# Designing a minibinder against a universal stress protein

The target is a universal stress protein from Pseudomonadota.

Target sequence: MSKPVYLVAVDGSDCSERAAERAVNIAQKTDAEVRFVTVVPWAKYYPLYMPEVSPPIVDKKADEETERKEILEPLMRRFKDSGVPLSAKIFWGHPVEVIHEQSKKNHANMIFVGRQGRSKVKDLLLGSVANSLAHKAGIPIVLVP

Starting binder sequence: FKIKVLKTLSVGGFTFHYTKEGDVIIQRDDIAPNSSNALYVDSDENLPLPAKNAKPRYPDDDGEFDEETQKEIKNFINS

A model of the two together, with the target as the first chain:
């Protein structure tokens, strides 16, 4: 017997935290499980090739630990007593591609995203993630303000 | 459990449900009739959520809303 799966894209923004809360609150009533996903974009570490300079030392494990401690662990602690099965994973890549791939791999029934992401472009109603996911996903997308 | 829907917009082959909580639920119309994950507002303006055994579809299409459509969605949400 499988539970419905809600995938929540979280990036540390206030909107994404409200999206996580919304997903957990709904999951309590629908007997679903919630899976948090954080995506670290590659652009942070590979801006341009510079052959005259030694390559930078990239410590992906330290950067993953920072994202886990700042984003995922607080959410896991906040909702640990909710009665909802929770999991959390960090991925590297393009957010839309990763979230879409993970929705398929997890057999997600719904995807929750914040209306604005970490970049906070105030005049955009739909963030780039929500706009692209709406076209790729065959499942409902919940946009949480 | 069902979500109360206050208003609905159909544009560009998508349906947008604005909920009592202020969320917007977005779904593609061309996939919804063929998916057990499709959501339909009932006669009491409530939106039942996907069943436990729903089998989602993931079409791998690409695209994005153009500027006119995004403006229409913005006006809908703010109306």
């Amino acid at each position: 017997m499988s539970k419905p799966v809600y995938l929540v894209a979280v990036d540390g923004s206030d909107c994404s935290e409200r999206a996580a809360e919304r997903a957990v609150n709904i999951a309590q009533k629908t007997d679903a499980e919630v899976r948090f996903v954080t995506v670290v974009p590659w652009a942070k570490y590979y801006p341009l090739y510079m052959p005259e300079v030694s390559p930078p030392i990239v410590d992906k494990k330290a950067d993953e630990e920072t994202e886990r401690k700042e984003i995922l662990e607080p959410l896991m602690r906040r909702f640990k007593d909710s009665g909802v099965p929770l999991s959390a994973k960090i991925f590297w890549g393009h957010p839309v591609e990763v979230i879409h791939e993970q929705s398929k791999k997890n057999h997600a029934n719904m995807i929750f995203v914040g209306r604005q992401g970490r970049s906070k472009v105030k005049d955009l109603l739909l963030g780039s993630v929500a706009n692209s996911l709406a076209h790729k996903a065959g499942i409902p997308i919940v946009l949480v303000p | 459990f069902k979500i109360k829907v206050l208003k609905t917009l159909s544009v560009g082959g998508f349906t947008f449900h604005y909920t009592k909580e202020g969320d917007v639920i977005i779904q593609r119309d061309d996939i919804a009739p063929n998916s057990s994950n499709a959501l339909y507002v009932d006669s009491d303006e409530n939106l039942p959520l996907p069943a436990k055994n729903a089998k989602p579809r993931y079409p791998d299409d690409d695209g994005e809303f153009d500027e006119e459509t995004q403006k229409e969605i913005k006006n809908f949400i703010n109306s």

All structures here are modelled, and every effect on binding is a prediction drawn from them, not a measurement.

## The second helix, pairing strand and loops

Round 1. In what direction, if any, would the binder mutation Lys74→Glu move predicted binding?

Prediction: Downward from the parent, the best design so far. In the binder's second helix, Lys74 rests against target Leu125. Glutamate loses that contact and the binder shifts, perhaps because a shorter, acidic side chain covers leucine poorly.

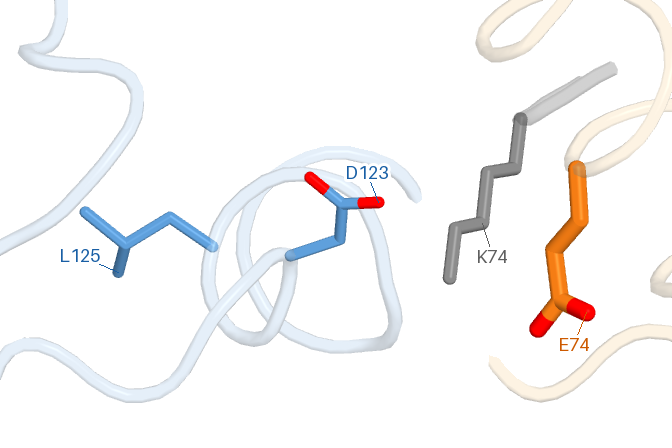
Lys74→Glu near target Asp123 and Leu125, with the old side chain gray, the new one orange and target residues blue. The close-ups each come from a single predicted structure, whose polar contacts are dashed; a bond that most other predictions lack is treated as absent in the text.

Round 2. Is Val24→Ser with Lys74→Arg an expected upgrade or downgrade?

Prediction: A large downgrade. In the parent, Val24 pairs its strand backbone with target Leu143 and packs against it. The variant finds no reliable placement. Serine's polarity and weaker strand preference may be responsible, but neither mutation is tested alone.

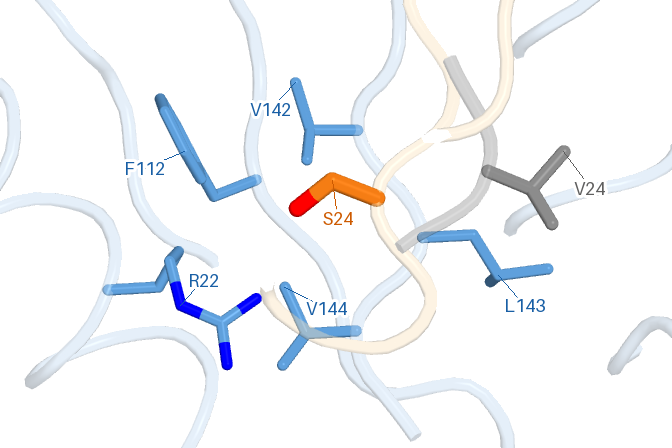
Val24→Ser, overlaid on the parent's pose, near target Val142, Leu143 and Val144.

Round 3. Does Ala38→Pro improve modelled recognition of the target?

Prediction: No, recognition is about the same. This loop alanine has no lasting contact, whereas proline reaches target Thr30 and Met110. The binder shifts and its Leu49 and Pro50 leave Met110, so gains and losses may cancel.

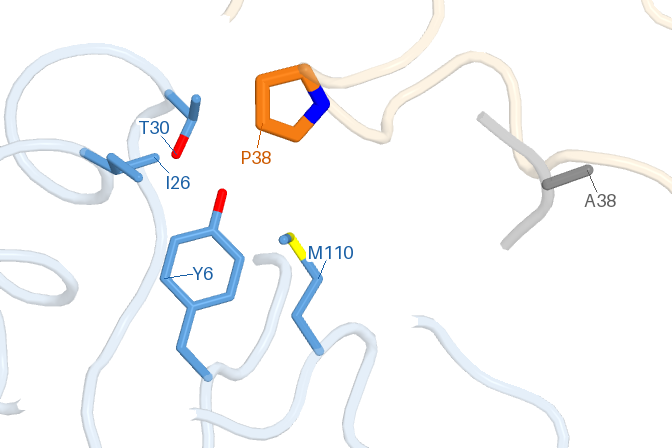
Ala38→Pro near target Thr30 and Met110, with the old binder overlaid on the new pose.

Round 4. Does Glu64→Lys give the target a stronger predicted partner than the parent?

Prediction: No, a roughly equivalent one. Both long side chains lie against target Asn131 from this loop, suggesting that charge matters little in this parent.

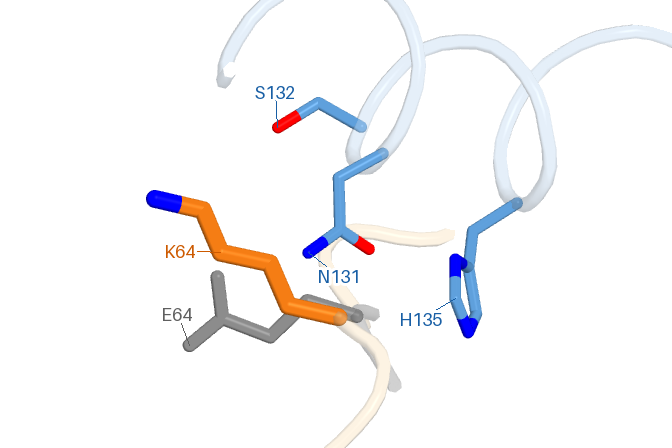
Glu64→Lys near target Asn131, Ser132 and His135.

## The N-terminus and the target's 134–138 stretch

Round 5. Which way, if any, would Phe1→Met with Glu64→Lys move computed binding?

Prediction: It stays about level. Methionine, flexible and hydrophobic, takes over the terminal phenylalanine's contacts with target Ile26, Lys29 and Thr30. Lys64 again keeps the contact with target Asn131.

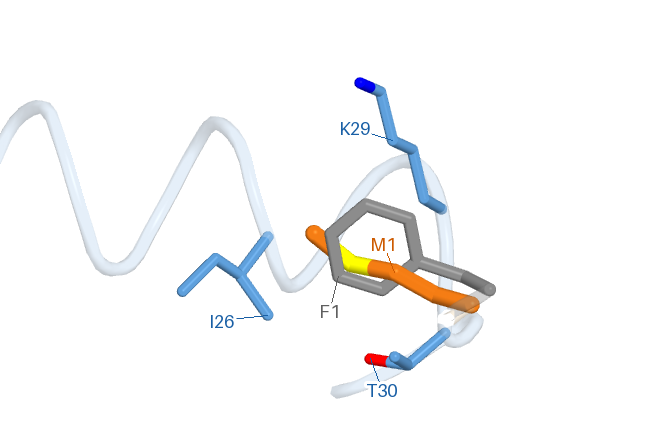
Phe1→Met beside target Ile26, Lys29 and Thr30.

Round 6. For predicted binding, is Phe1→Met with Pro33→Lys an upgrade or a downgrade?

Prediction: An upgrade, and this variant becomes the parent. Met1 covers the same target patch as phenylalanine, while position 33, in the first helix, makes no stable contact before or after. The contacts do not explain the gain. Replacing proline might ease the helix, but that mutation is never isolated.

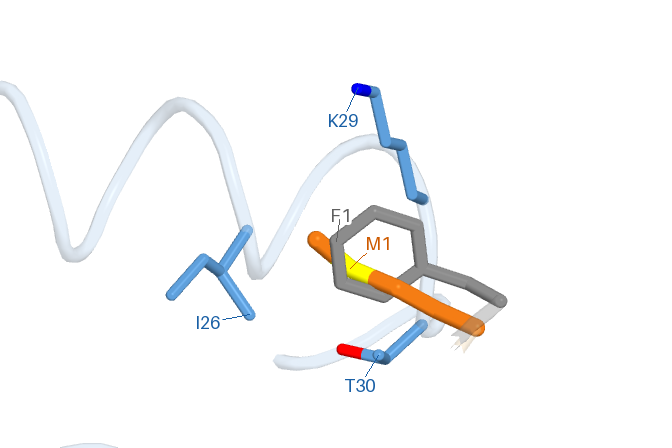
Phe1→Met next to target Ile26, Lys29 and Thr30.

Round 7. Does Phe14→Met confer better modelled recognition?

Prediction: No, recognition worsens. From the third strand, both residues touch target Ala134 and His135, but binder Phe65 loses its backbone hydrogen bond to target Asn131. A flat, rigid ring probably supports this patch better.

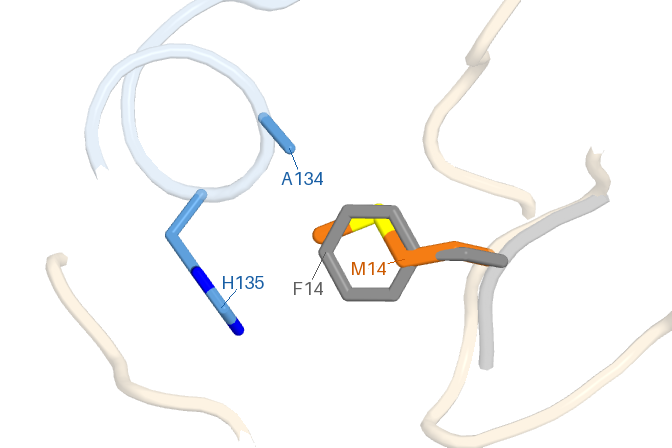
Phe14→Met beside target Ala134 and His135.

Round 8. Would Pro59→Val be expected to give the target a stronger partner?

Prediction: Yes, a stronger one, and it becomes the parent. The loop proline packs against target Ala137 and Gly138. Valine exchanges that packing for a backbone hydrogen bond with Ala137, keeping the one to target His100. Unlike proline, it has an amide hydrogen to donate, which plausibly explains the gain.

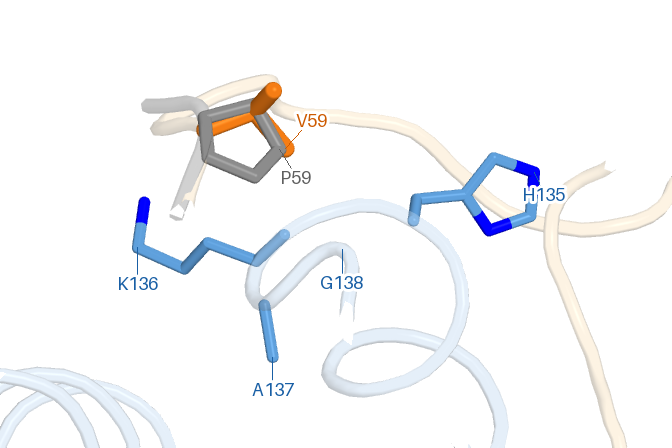
Pro59→Val near target Lys136, Ala137 and Gly138.

## The binder's loops and Arg28

Round 9. In what direction would Phe65→Gly move predicted binding?

Prediction: Sharply downward. Phe65 nestles against target Leu126, Asn131, Ala134 and His135, and its backbone bonds to Asn131. Glycine holds none of these contacts and the binder shifts, suggesting that the ring anchors this loop.

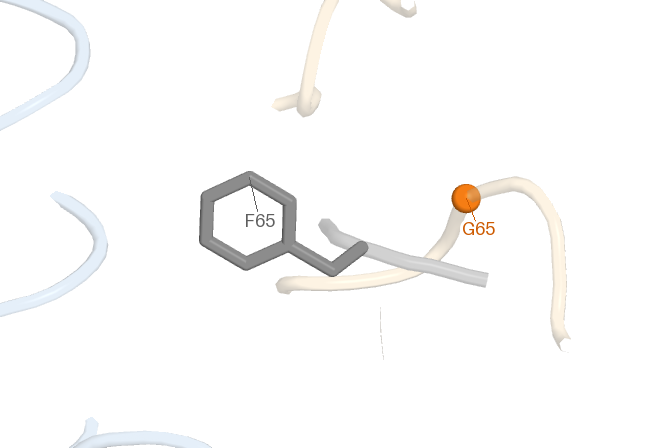
Phe65→Gly, with the old binder overlaid on the new pose and no target residue close enough to draw.

Round 10. On the current parent, is Glu64→Lys a modelled upgrade or downgrade?

Prediction: A large downgrade. Lysine now leaves target Asn131 and only grazes His135. The same mutation was neutral earlier, so its effect seems to depend on the surrounding design, possibly on how the loop sits with Val59.

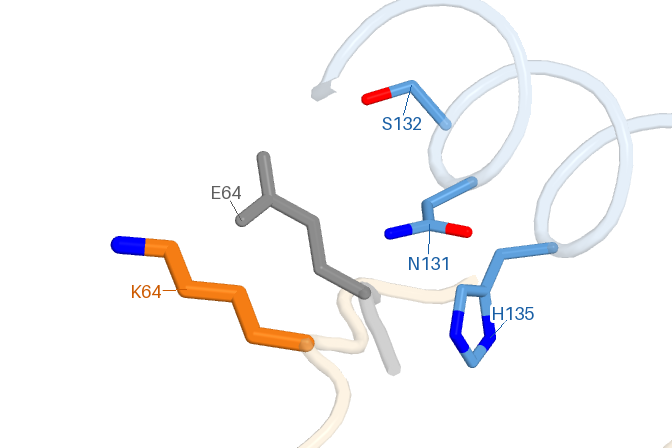
Glu64→Lys beside target Asn131, Ser132 and His135.

Round 11. Does Asn37→Thr improve computed recognition?

Prediction: No, recognition worsens greatly. The loop asparagine hydrogen-bonds to both the backbone and side chain of target Asn109. Threonine still touches that residue but makes neither bond, probably lacking the amide's reach and geometry.

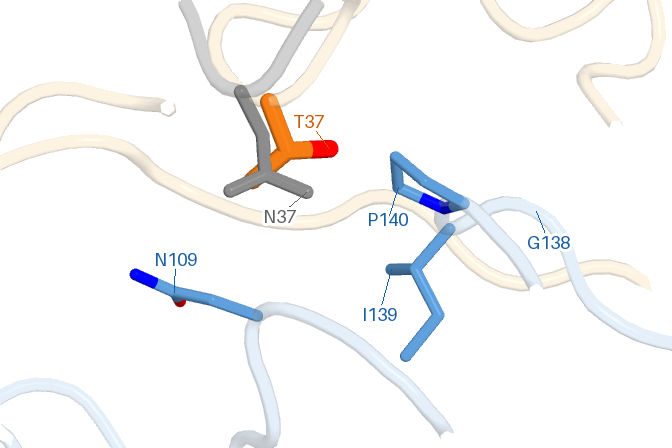
Asn37→Thr near target Asn109, Gly138, Ile139 and Pro140.

Round 12. Does Leu49→Gly give the target a stronger predicted partner?

Prediction: No, a far weaker one. Leu49 lies against target Thr30 and Met110, and glycine leaves that patch uncovered. Binder Asn37 also loses its bonds to target Asn109, so added loop flexibility may spread the damage.

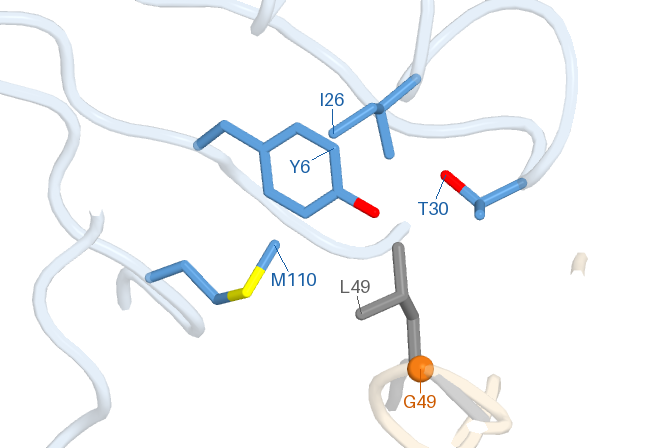
Leu49→Gly near target Thr30 and Met110.

Round 13. Where would Arg28→Leu move modelled binding?

Prediction: Steeply downward. From the pairing strand, arginine hydrogen-bonds to the backbone of target His135. Leucine touches that histidine, but its side chain cannot donate a bond, and packing seems a poor substitute.

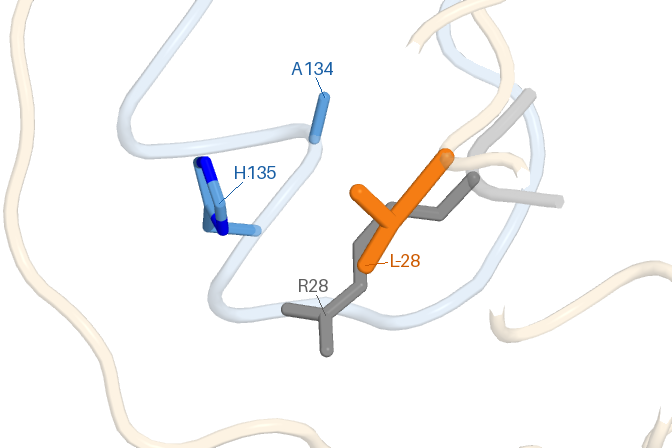
Arg28→Leu beside target Ala134 and His135.

Round 14. Is Asn37→Arg with Val59→Leu an expected upgrade or downgrade?

Prediction: A large downgrade. Arg37 loses contact with target Asn109, while Leu59 moves a backbone bond from target Ala137 to Lys136. The loss at position 37 echoes the threonine variant, but either mutation could contribute.

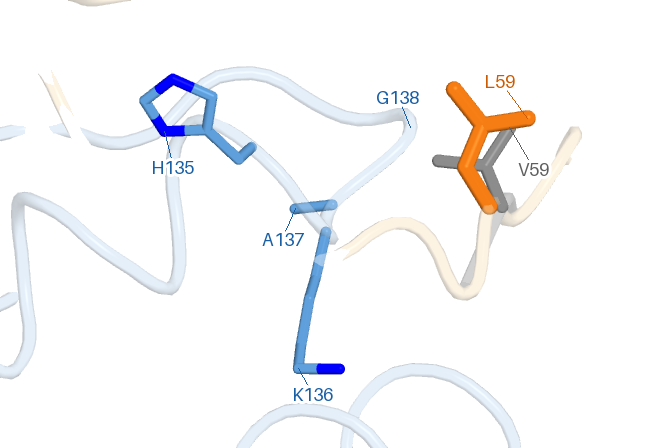
Val59→Leu near target Lys136, Ala137 and Gly138.

## The strands and their flanking contacts

Round 15. Does Asp23→Lys with Phe65→Met confer better predicted recognition?

Prediction: No, recognition is far worse. The model cannot settle on a binding arrangement. Asp23, on the pairing strand, forms a salt bridge with target Arg22, which lysine would likely repel. The Phe65 ring is removed too, so the cause is not isolated.

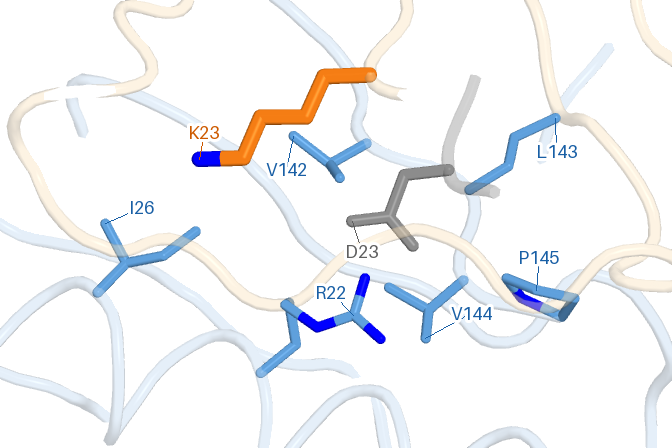
Asp23→Lys, overlaid on the parent's pose, near target Arg22, Val142 and Val144.

Round 16. Would Val24→Thr with Ile77→Trp give the target a stronger modelled partner?

Prediction: No, a much weaker one, with no dependable docking position. Threonine adds a hydroxyl where valine meets target Leu143. Tryptophan adds bulk to the second helix, where isoleucine only brushes target Arg115 and Leu125. Either could interfere.

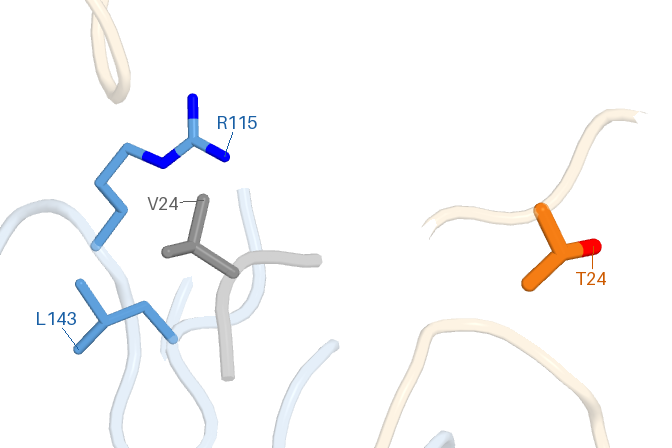
Val24→Thr, overlaid on the parent's pose, near target Arg115 and Leu143.

Round 17. In what direction would Phe65→Leu move computed binding?

Prediction: Downward, though less than glycine did. Leucine keeps its packing against target Asn131 but loses Leu126, Ala134, His135 and the backbone bond. Hydrophobicity alone appears insufficient without the ring's breadth.

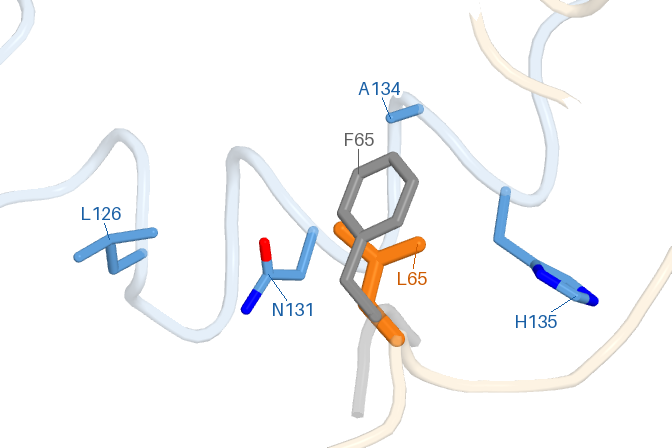
Phe65→Leu near target Leu126, Asn131, Ala134 and His135.

Round 18. For predicted binding, is Met1→His with Phe14→Leu an upgrade or a downgrade?

Prediction: A large downgrade. The more polar His1 keeps target Lys29 but loses Ile26 and Thr30. Leu14 still touches target Ala134 and His135 but, like methionine earlier, lacks a ring. Their separate effects are unknown.

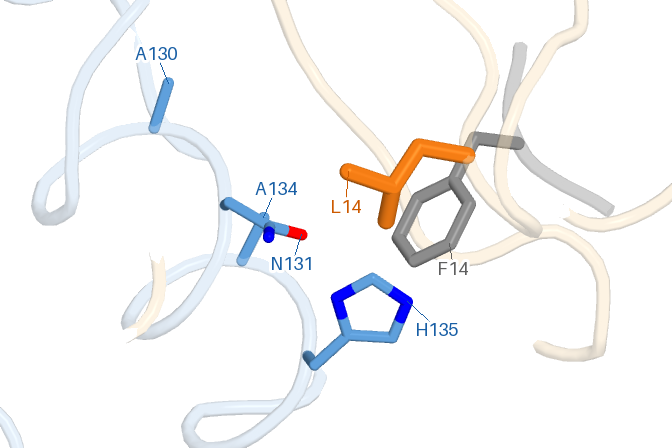
Phe14→Leu near target Ala134 and His135.

Round 19. Does Pro50→Phe improve modelled recognition?

Prediction: No, recognition worsens greatly. The loop proline fits against target Asn109 and Met110. Phenylalanine holds neither, and binder Asn37 also lets go of Asn109. Proline's compact, rigid ring probably keeps these loops in place.

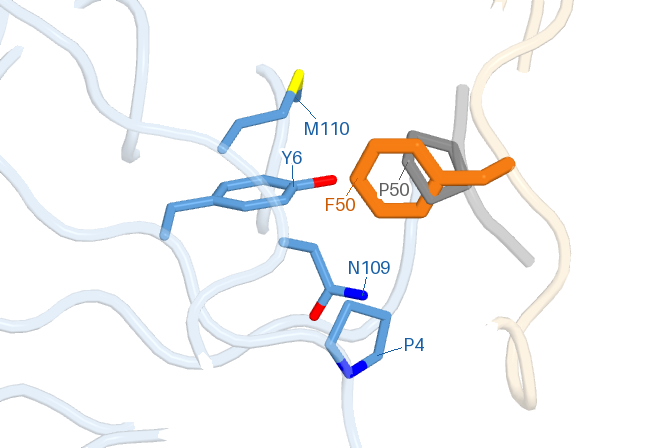
Pro50→Phe near target Asn109 and Met110.

## What the target wants from a binder

The best design comes from round 8 and carries Phe1→Met, Pro33→Lys and Pro59→Val. It is predicted to bind far better than the starting binder, with a confidently modelled interface.

Final binder sequence: MKIKVLKTLSVGGFTFHYTKEGDVIIQRDDIAKNSSNALYVDSDENLPLPAKNAKPRYVDDDGEFDEETQKEIKNFINS

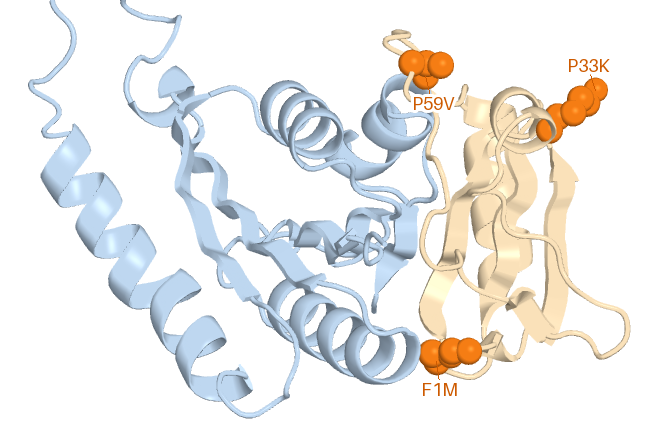
The final complex, with the target pale blue, the binder pale orange and the changed side chains as orange spheres.

The predictions favor a binder strand that pairs through Val24 and Ile26 with target Leu143 and Ile141. Along it, they favor an acidic residue at 23 facing target Arg22 and a nonpolar one at 24, although both were changed only in double mutants.

Around target Ala134 and His135, the models prefer aromatic rings at binder positions 14 and 65 and the hydrogen-bonding Arg28. Near target Asn109 and Met110, they favor the amide of Asn37, the hydrophobic Leu49 and the compact Pro50. Valine at 59 allows a backbone bond to target Ala137, Lys74 suits target Leu125, and methionine or phenylalanine at position 1 covers the patch at target Ile26.

The predictions argue against glycine at packing positions, giving up the aromatic rings, trading hydrogen bonds for packing alone and putting an acid at 74. They also favor keeping Glu64, whose charge reversal is tolerated in the starting binder but costly in the final one.